# Fitting a nanobody to a Heimdallarchaeum DUF448 protein

A lysine on one of the target's helices is the landmark of this site: the starting nanobody surrounds it with backbone hydrogen bonds and hydrophobic side chains. The target is a DUF448 domain-containing protein from Heimdallarchaeum, possibly just one domain of it.

Target sequence: MKPPICVICGKRFSPGTGDIIYFKETEEVKEWNKKMEREGRVGHPINAEWFCNEHLEQASKLRDLPIQEAMAKLKLIYSSKEN

Starting nanobody: EVQLVESGGGLVQPGGSLRLSCAASGRTDSIFTMAWFRQAPGQEREFVAGINLLGGRRLYADSVRGRFTNSRDNSKNTLYLQMNSLRAEDTAVYYCAANTDYRHLEFGEDEDYDYWGQGTLVTVSS

Modelled complex:
């Protein structure tokens, strides 16, 4: 299993300095995950990603959304610094 | 679908500056990484500069670090490349590229980009 890397900032983080968030399972996600289990895959589900403590709170608020929608909203939250 | 249109290329003297623009349209909410690549005649396309739109992380090729700066206008879905202290070896067609996979935290491989602009020519010559 690969070391956790925050999907927002790309920083590898130590135990206790971040967590995984499982976003809403759509029917498409459920079918994909079932296929991967039958094929003996390793790794986390496609509806889950790692966040460091700095980014975890905002990600947690969006866990009821499908992951793609959650990531689009997180992009808006964190990309405001670009100007 | 995403469309990318570059502009701002032209002829400039060594030591001069140019600012390139890449205007994104279509489903821009799905873009997570944008980058500039360039290709000179007879050479392979090479990475120039990239930005991750989730956290704002930037990376520059060593050959342009300190001279080129990526920036983005939050309100316009436009990526800019400010090119200063231009040299003859910077002459190339510059391409804007975009990736819609948020899991892609690295910038440098052109196979990783889903969408490309048509390119804008930059010529640095006396």

Numbering is sequential along each chain, not by an antibody scheme. All structures and shifts in binding here are predictions, with nothing measured.

The landmark is target Lys75, which hydrogen-bonds to the backbone of binder Thr28, Asp29 and Ile31 in the CDR1 loop. Each round changes the binder and compares it with the reference, the best design so far.

## Round 1: Leu53Ile

Q: What happens when CDR2's Leu53 becomes its isomer, isoleucine?

A: The variant ranks lower. Leu53 rests against target Lys75. Isoleucine branches closer to the backbone, but the variant cannot be placed reliably on the target, so the cause is unclear.

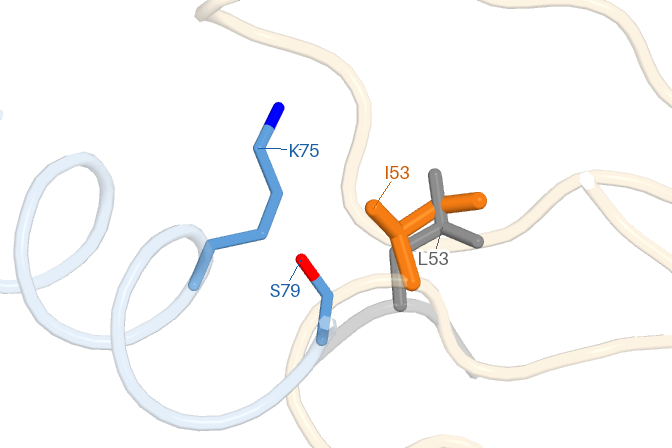
Leu53Ile overlaid on the reference pose near target Lys75 and Ser79, with the old side chain gray, the new one orange and target residues blue. These views use one predicted model apiece and draw its polar contacts as dashes; a bond that most other predictions lack is treated as absent in the text.

## Round 2: Ile31Gln

Q: How does polar glutamine do in place of Ile31 in CDR1?

A: It is predicted to weaken binding. Ile31 bonds to target Lys75 through its backbone, which glutamine could also do. No dependable pose emerges, but the original side chain may help shape the loop.

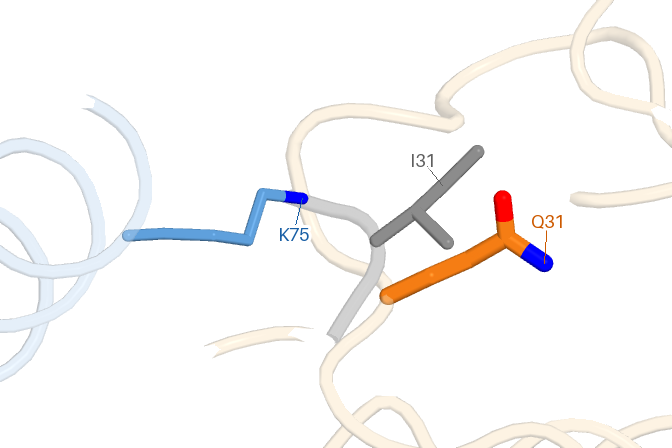
Ile31Gln beside target Lys75.

## Round 3: Ser30Tyr, Gly56Pro, Tyr102Arg

Q: What comes of one change in each binding loop?

A: Together they rank lower. Ser30 only grazes target Lys75 and Gly56 has no lasting contact, while CDR3's Tyr102 lies against target Glu49, Ile67 and Met71. Arginine might suit the glutamate but not its hydrophobic neighbours, though the uncertain pose leaves all three changes suspect.

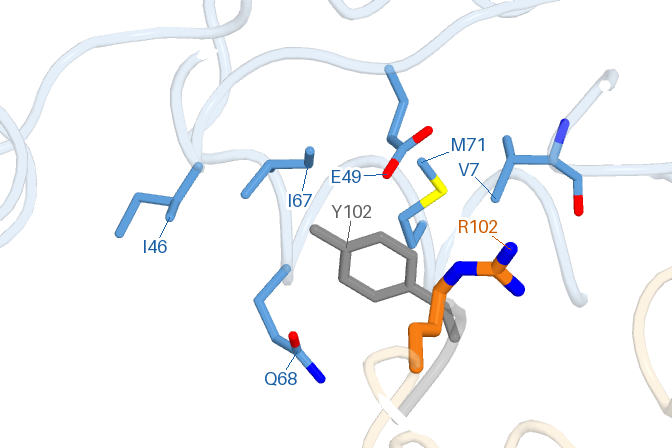
Tyr102Arg overlaid on the reference pose, near target Glu49, Ile67 and Met71.

## Round 4: Thr28Ser, Arg57Lys, Tyr102Arg

Q: How does Tyr102Arg fare alongside two conservative changes?

A: Predicted binding weakens, with no reliable pose. In the reference, Thr28 bonds to target Lys75 and Arg57 touches target Cys9. Losing the Tyr102 ring is the common thread with round 3, which suggests a cause without isolating it.

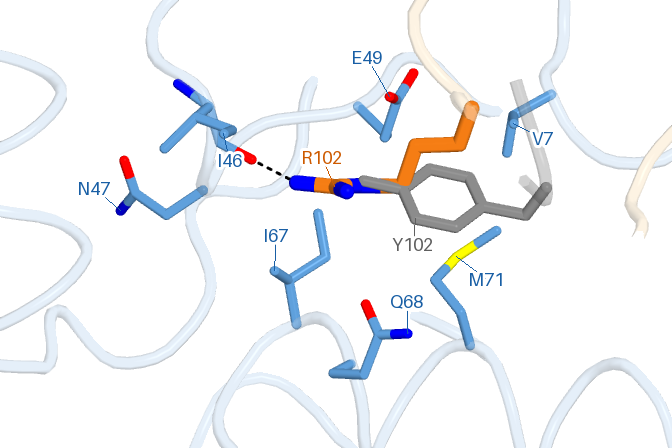
Tyr102Arg with target Val7, Glu49, Ile67 and Met71.

## Round 5: Asp29Trp, Ile31Val, Leu53Arg

Q: What follows from changing three binder residues around target Lys75?

A: The design ranks below the reference. Asp29 and Ile31 offer the lysine backbone hydrogen bonds, and Leu53 presses against it. Removing an acid and adding an arginine near a positive charge could be unfavorable, but there is no trustworthy pose to check.

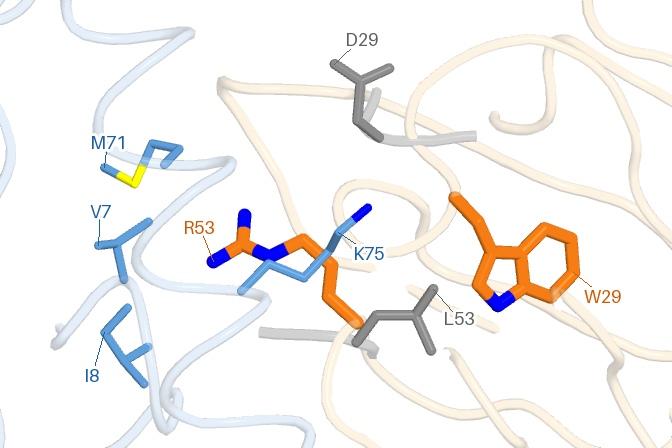
Leu53Arg and Asp29Trp overlaid on the reference pose, near target Ile8, Met71 and Lys75.

## Round 6: Phe32Leu, Leu54Ser, Gly55Lys

Q: What if two hydrophobic side chains shrink and a glycine becomes lysine?

A: Weaker binding is predicted. Phe32 covers target Met71, Ala72 and Lys75, Leu54 meets Ile8, Leu74 and Lys75, and Gly55 brushes Ile8. Reduced nonpolar coverage is a plausible cause, although the variant's placement is unresolved.

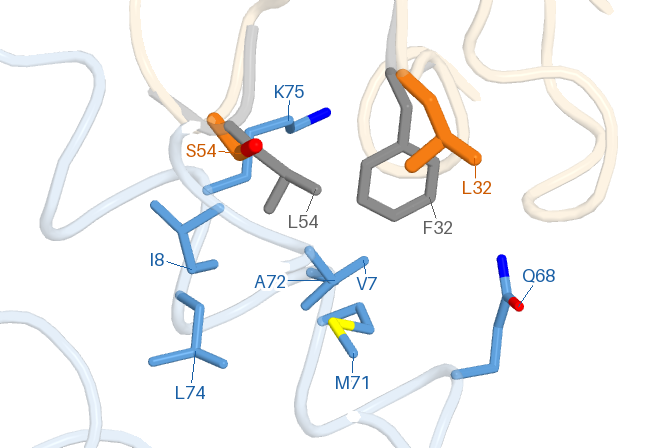
Leu54Ser and Phe32Leu overlaid on the reference pose, near target Ile8, Met71, Leu74 and Lys75.

## Round 7: Ile51Leu

Q: What does leucine do in place of CDR2's Ile51?

A: The ranking is essentially unchanged. Neither side chain keeps a contact with the target, which fits a neutral swap. The starting design remains the reference.

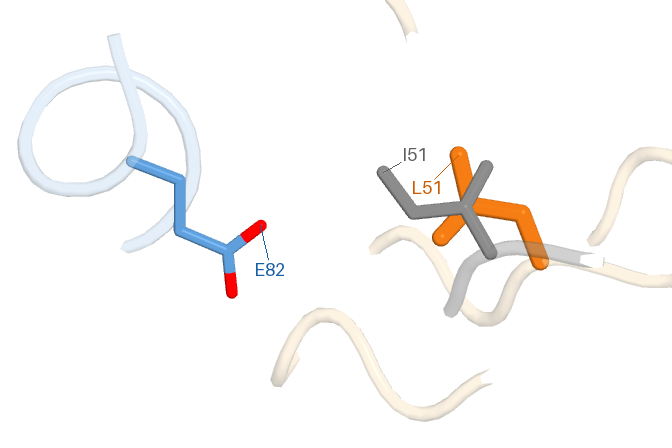
Ile51Leu with target Glu82.

## Round 8: Tyr102Trp

Q: What does a larger ring do at binder position 102?

A: It is predicted to strengthen binding, and this design becomes the reference. Tryptophan keeps tyrosine's contacts with target Glu49, Ile67 and Met71, reaches Val7 and Gln68, and hydrogen-bonds to Glu49. A broad ring with an NH donor appears to suit a hydrophobic patch edged by an acid.

Nearby, binder Leu54 now touches target Met71, and binder Arg103 lies against Glu49 and bonds to the Ala48 backbone.

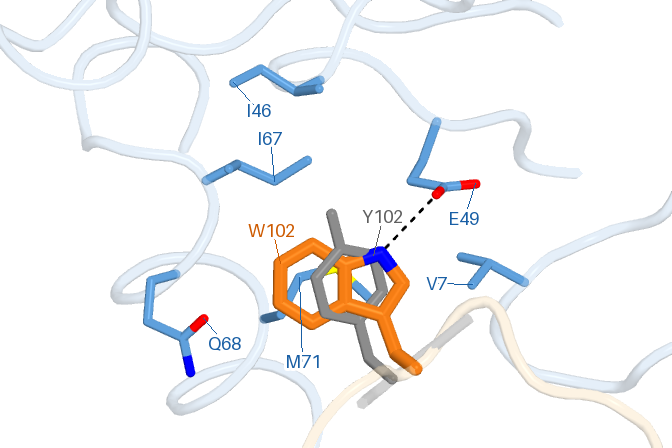
Tyr102Trp among target Val7, Glu49, Ile67, Gln68 and Met71.

## Round 9: Leu54Phe, Trp102Ile, Arg103Lys

Q: What results from adding a ring to CDR2, removing one from CDR3 and trading arginine for lysine?

A: The combination ranks lower and has no convincing pose. It alters Leu54's hydrophobic contacts, removes Trp102's hydrogen bond donor, and replaces Arg103, which forms a salt bridge with target Glu49 and bonds to the Ile46 and Ala48 backbone. Any of these could be responsible.

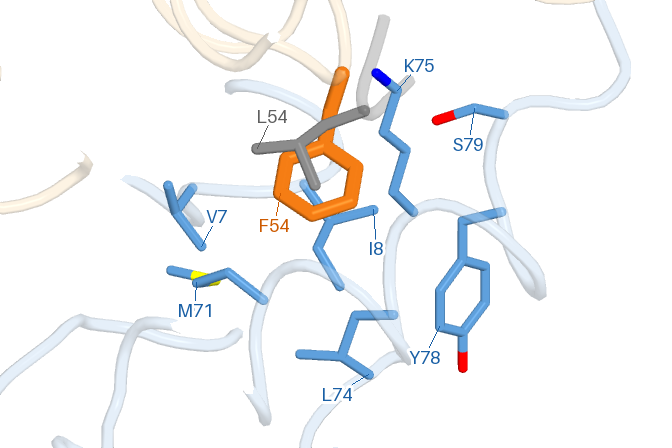
Leu54Phe near target Ile8, Met71, Leu74 and Lys75.

## Round 10: Leu53Ile

Q: How does Leu53Ile behave with Trp102 present?

A: Again it is predicted to weaken binding. Isoleucine still touches target Lys75, but binder Leu54 loses contact with target Met71. The different branching may nudge the loop in this setting.

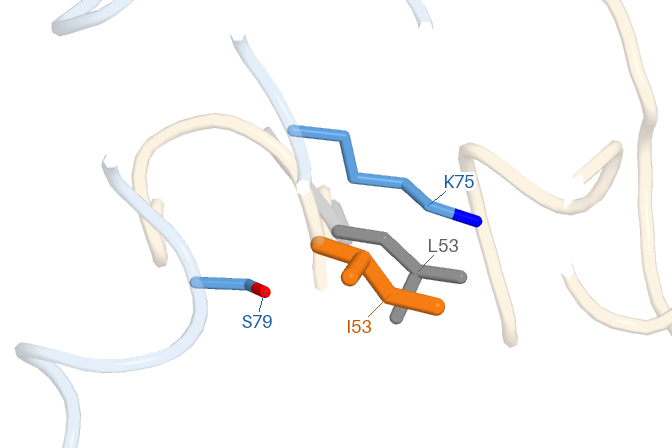
Leu53Ile beside target Lys75 and Ser79.

## Round 11: Asn52Arg

Q: What does a long, charged side chain do at CDR2 position 52?

A: The design ranks higher and is carried forward. Asn52 has no steady partner, whereas arginine hydrogen-bonds to the backbone of target Val7, probably because it is long enough to reach that loop. Binder Leu54 trades target Met71 for Val7, and binder Gly55 gives up a backbone bond with Ile8.

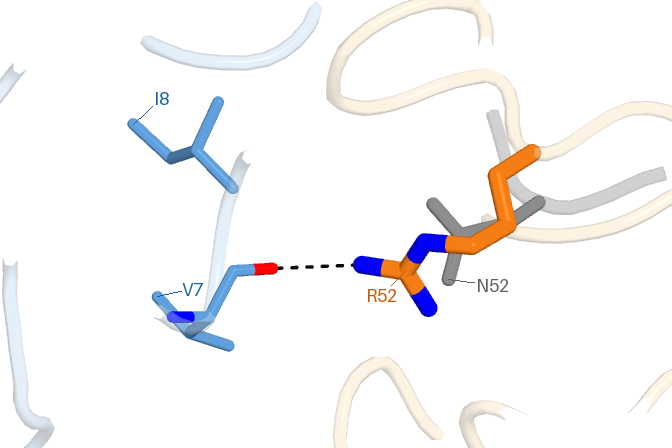
Asn52Arg with target Val7 and Ile8.

## Round 12: Ile31Ser

Q: What about a small polar residue at binder position 31?

A: Predicted binding weakens. The backbone bond to target Lys75 survives, so the contacts do not explain the drop. As with glutamine, the loop may miss isoleucine's hydrophobic support.

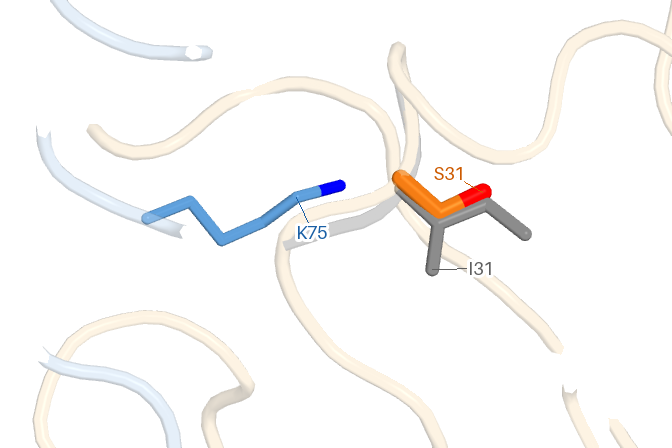
Ile31Ser beside target Lys75.

## Round 13: Phe32Ile, Gly56Trp, Arg103Glu

Q: What happens when a charge reversal accompanies two changes in size?

A: The variant ranks far lower, and its pose is uncertain. Glutamate replaces Arg103's salt bridge partner role with a charge that should repel target Glu49. Yet the design also loses Phe32's ring against target Met71 and Lys75 and adds bulk where Gly56 skims Tyr78 and Ser80, so the causes cannot be separated.

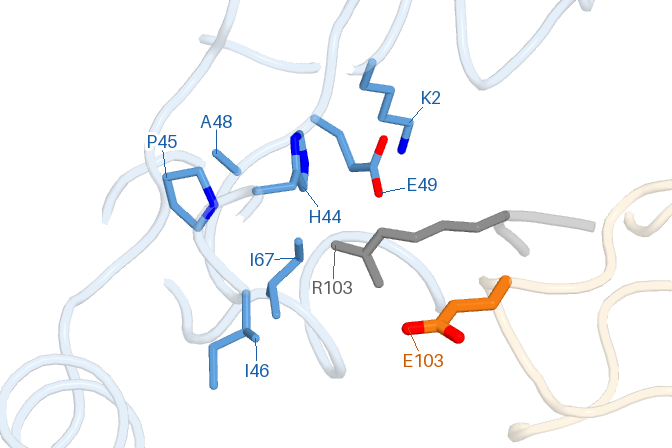
Arg103Glu overlaid on the reference pose, near target Ile46, Ala48 and Glu49.

## Round 14: Thr33Ala, Gly55Asn, Gly108Thr

Q: What comes of trimming a threonine and giving two glycines side chains?

A: Binding is predicted to strengthen, and all three changes enter the reference. Positions 33 and 108 have no steady target contact before or after. Gly55's backbone bond with target Tyr78 gives way to a bond from Asn55 to the Ile8 backbone.

Binder Leu105 gains target Gly10, while binder Leu54 regains Met71 and leaves Val7, Ile8 and Leu74. Asparagine's amide may suit the target loop, but the credit belongs to the set.

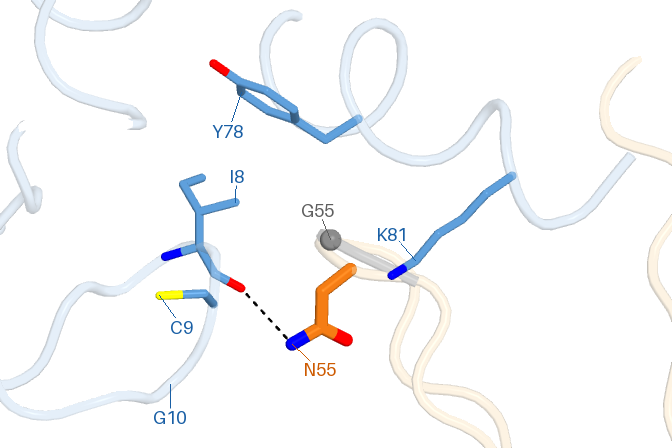
Gly55Asn near target Ile8, Cys9, Gly10 and Tyr78.

## Round 15: Leu53Ile, His104Arg, Tyr113Phe

Q: How does Leu53Ile fare together with two CDR3 changes?

A: This design ranks higher and becomes the reference. Ile53 touches target Lys75 as leucine does, and positions 104 and 113 stay without steady contacts. Binder Asn55 settles against target Cys9 and drops its Ile8 bond, while binder Leu54 loses Met71.

These shifts do not clearly explain the gain. Since Leu53Ile alone ranks lower in rounds 1 and 10, its companions or the altered background may account for the difference.

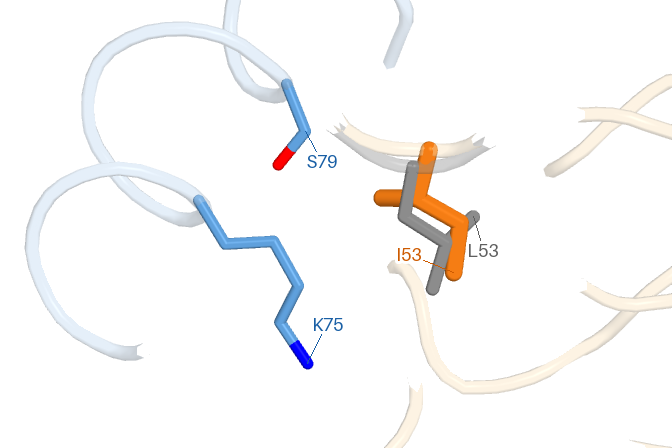
Leu53Ile with target Lys75 and Ser79.

## Round 16: Ser30Arg, Arg52His, Leu105Val

Q: What if one side chain lengthens and two shorten?

A: Much weaker binding is predicted. Ser30 only brushes target Lys75, and Arg30 reaches Gln68, while binder Arg103 gains a bond to the Ala48 backbone. However, His52 lacks arginine's bonds to the target Val7 and Ile8 backbone, Val105 loses Gly10, and binder Asn55 loses its bond to the Cys9 backbone. Releasing this target loop probably outweighs the gains.

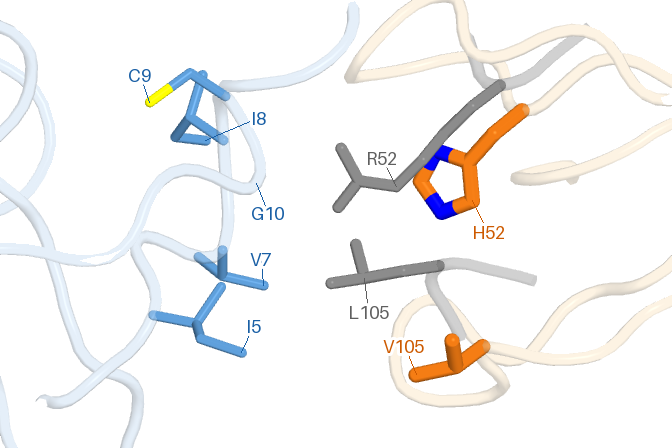
Arg52His and Leu105Val beside target Val7, Ile8, Cys9 and Gly10.

## Round 17: Arg52Trp

Q: How does tryptophan compare with arginine at binder position 52?

A: It ranks far lower, even though hydrogen bonds to the target Val7 and Ile8 backbone remain. Binder Leu105 shifts from target Gly10 to Val7, and packing against Glu49 passes from binder Arg103 to Trp102. Arginine's charge or flexibility may matter, but the contacts alone do not explain so large a drop.

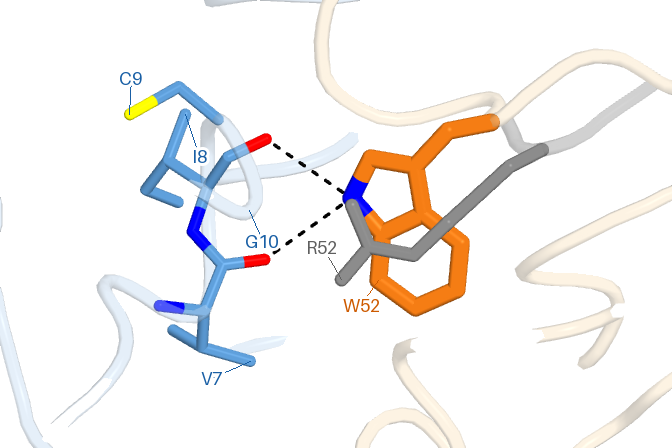
Arg52Trp beside target Val7, Ile8, Cys9 and Gly10.

## The resulting design

The best design comes from round 15 and carries Thr33Ala, Asn52Arg, Leu53Ile, Gly55Asn, Tyr102Trp, His104Arg, Gly108Thr and Tyr113Phe. It ranks far higher than the start, and its predicted interface is moderately confident.

Final nanobody: EVQLVESGGGLVQPGGSLRLSCAASGRTDSIFAMAWFRQAPGQEREFVAGIRILNGRRLYADSVRGRFTNSRDNSKNTLYLQMNSLRAEDTAVYYCAANTDWRRLEFTEDEDFDYWGQGTLVTVSS

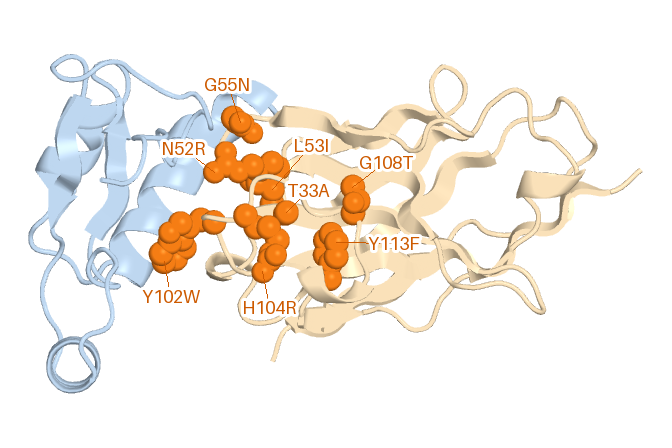
The whole final complex, with the target pale blue, the binder pale orange and side chains that differ from the start as orange spheres.

## What this target wants

Around target Lys75, the predictions favor backbone hydrogen bonds from binder positions 28, 29 and 31, with hydrophobic side chains at 32, 53 and 54. Isoleucine at 31 is preferred to glutamine or serine, while the choice between leucine and isoleucine at 53 remains tied to the other changes present.

At the patch formed by target Val7, Ile67, Gln68 and Met71, they favor tryptophan at binder position 102, which also bonds to Glu49. Arg103 supplies that glutamate with an opposite charge. Along the target loop from Val7 to Gly10, they favor arginine at 52 for bonding to the backbone, accompanied by Asn55 and Leu105.

The predictions argue against tryptophan at 52. More tentatively, since these changes come only in groups, they argue against histidine at 52, losing the ring at 32 or 102, and placing an acid at 103 opposite target Glu49.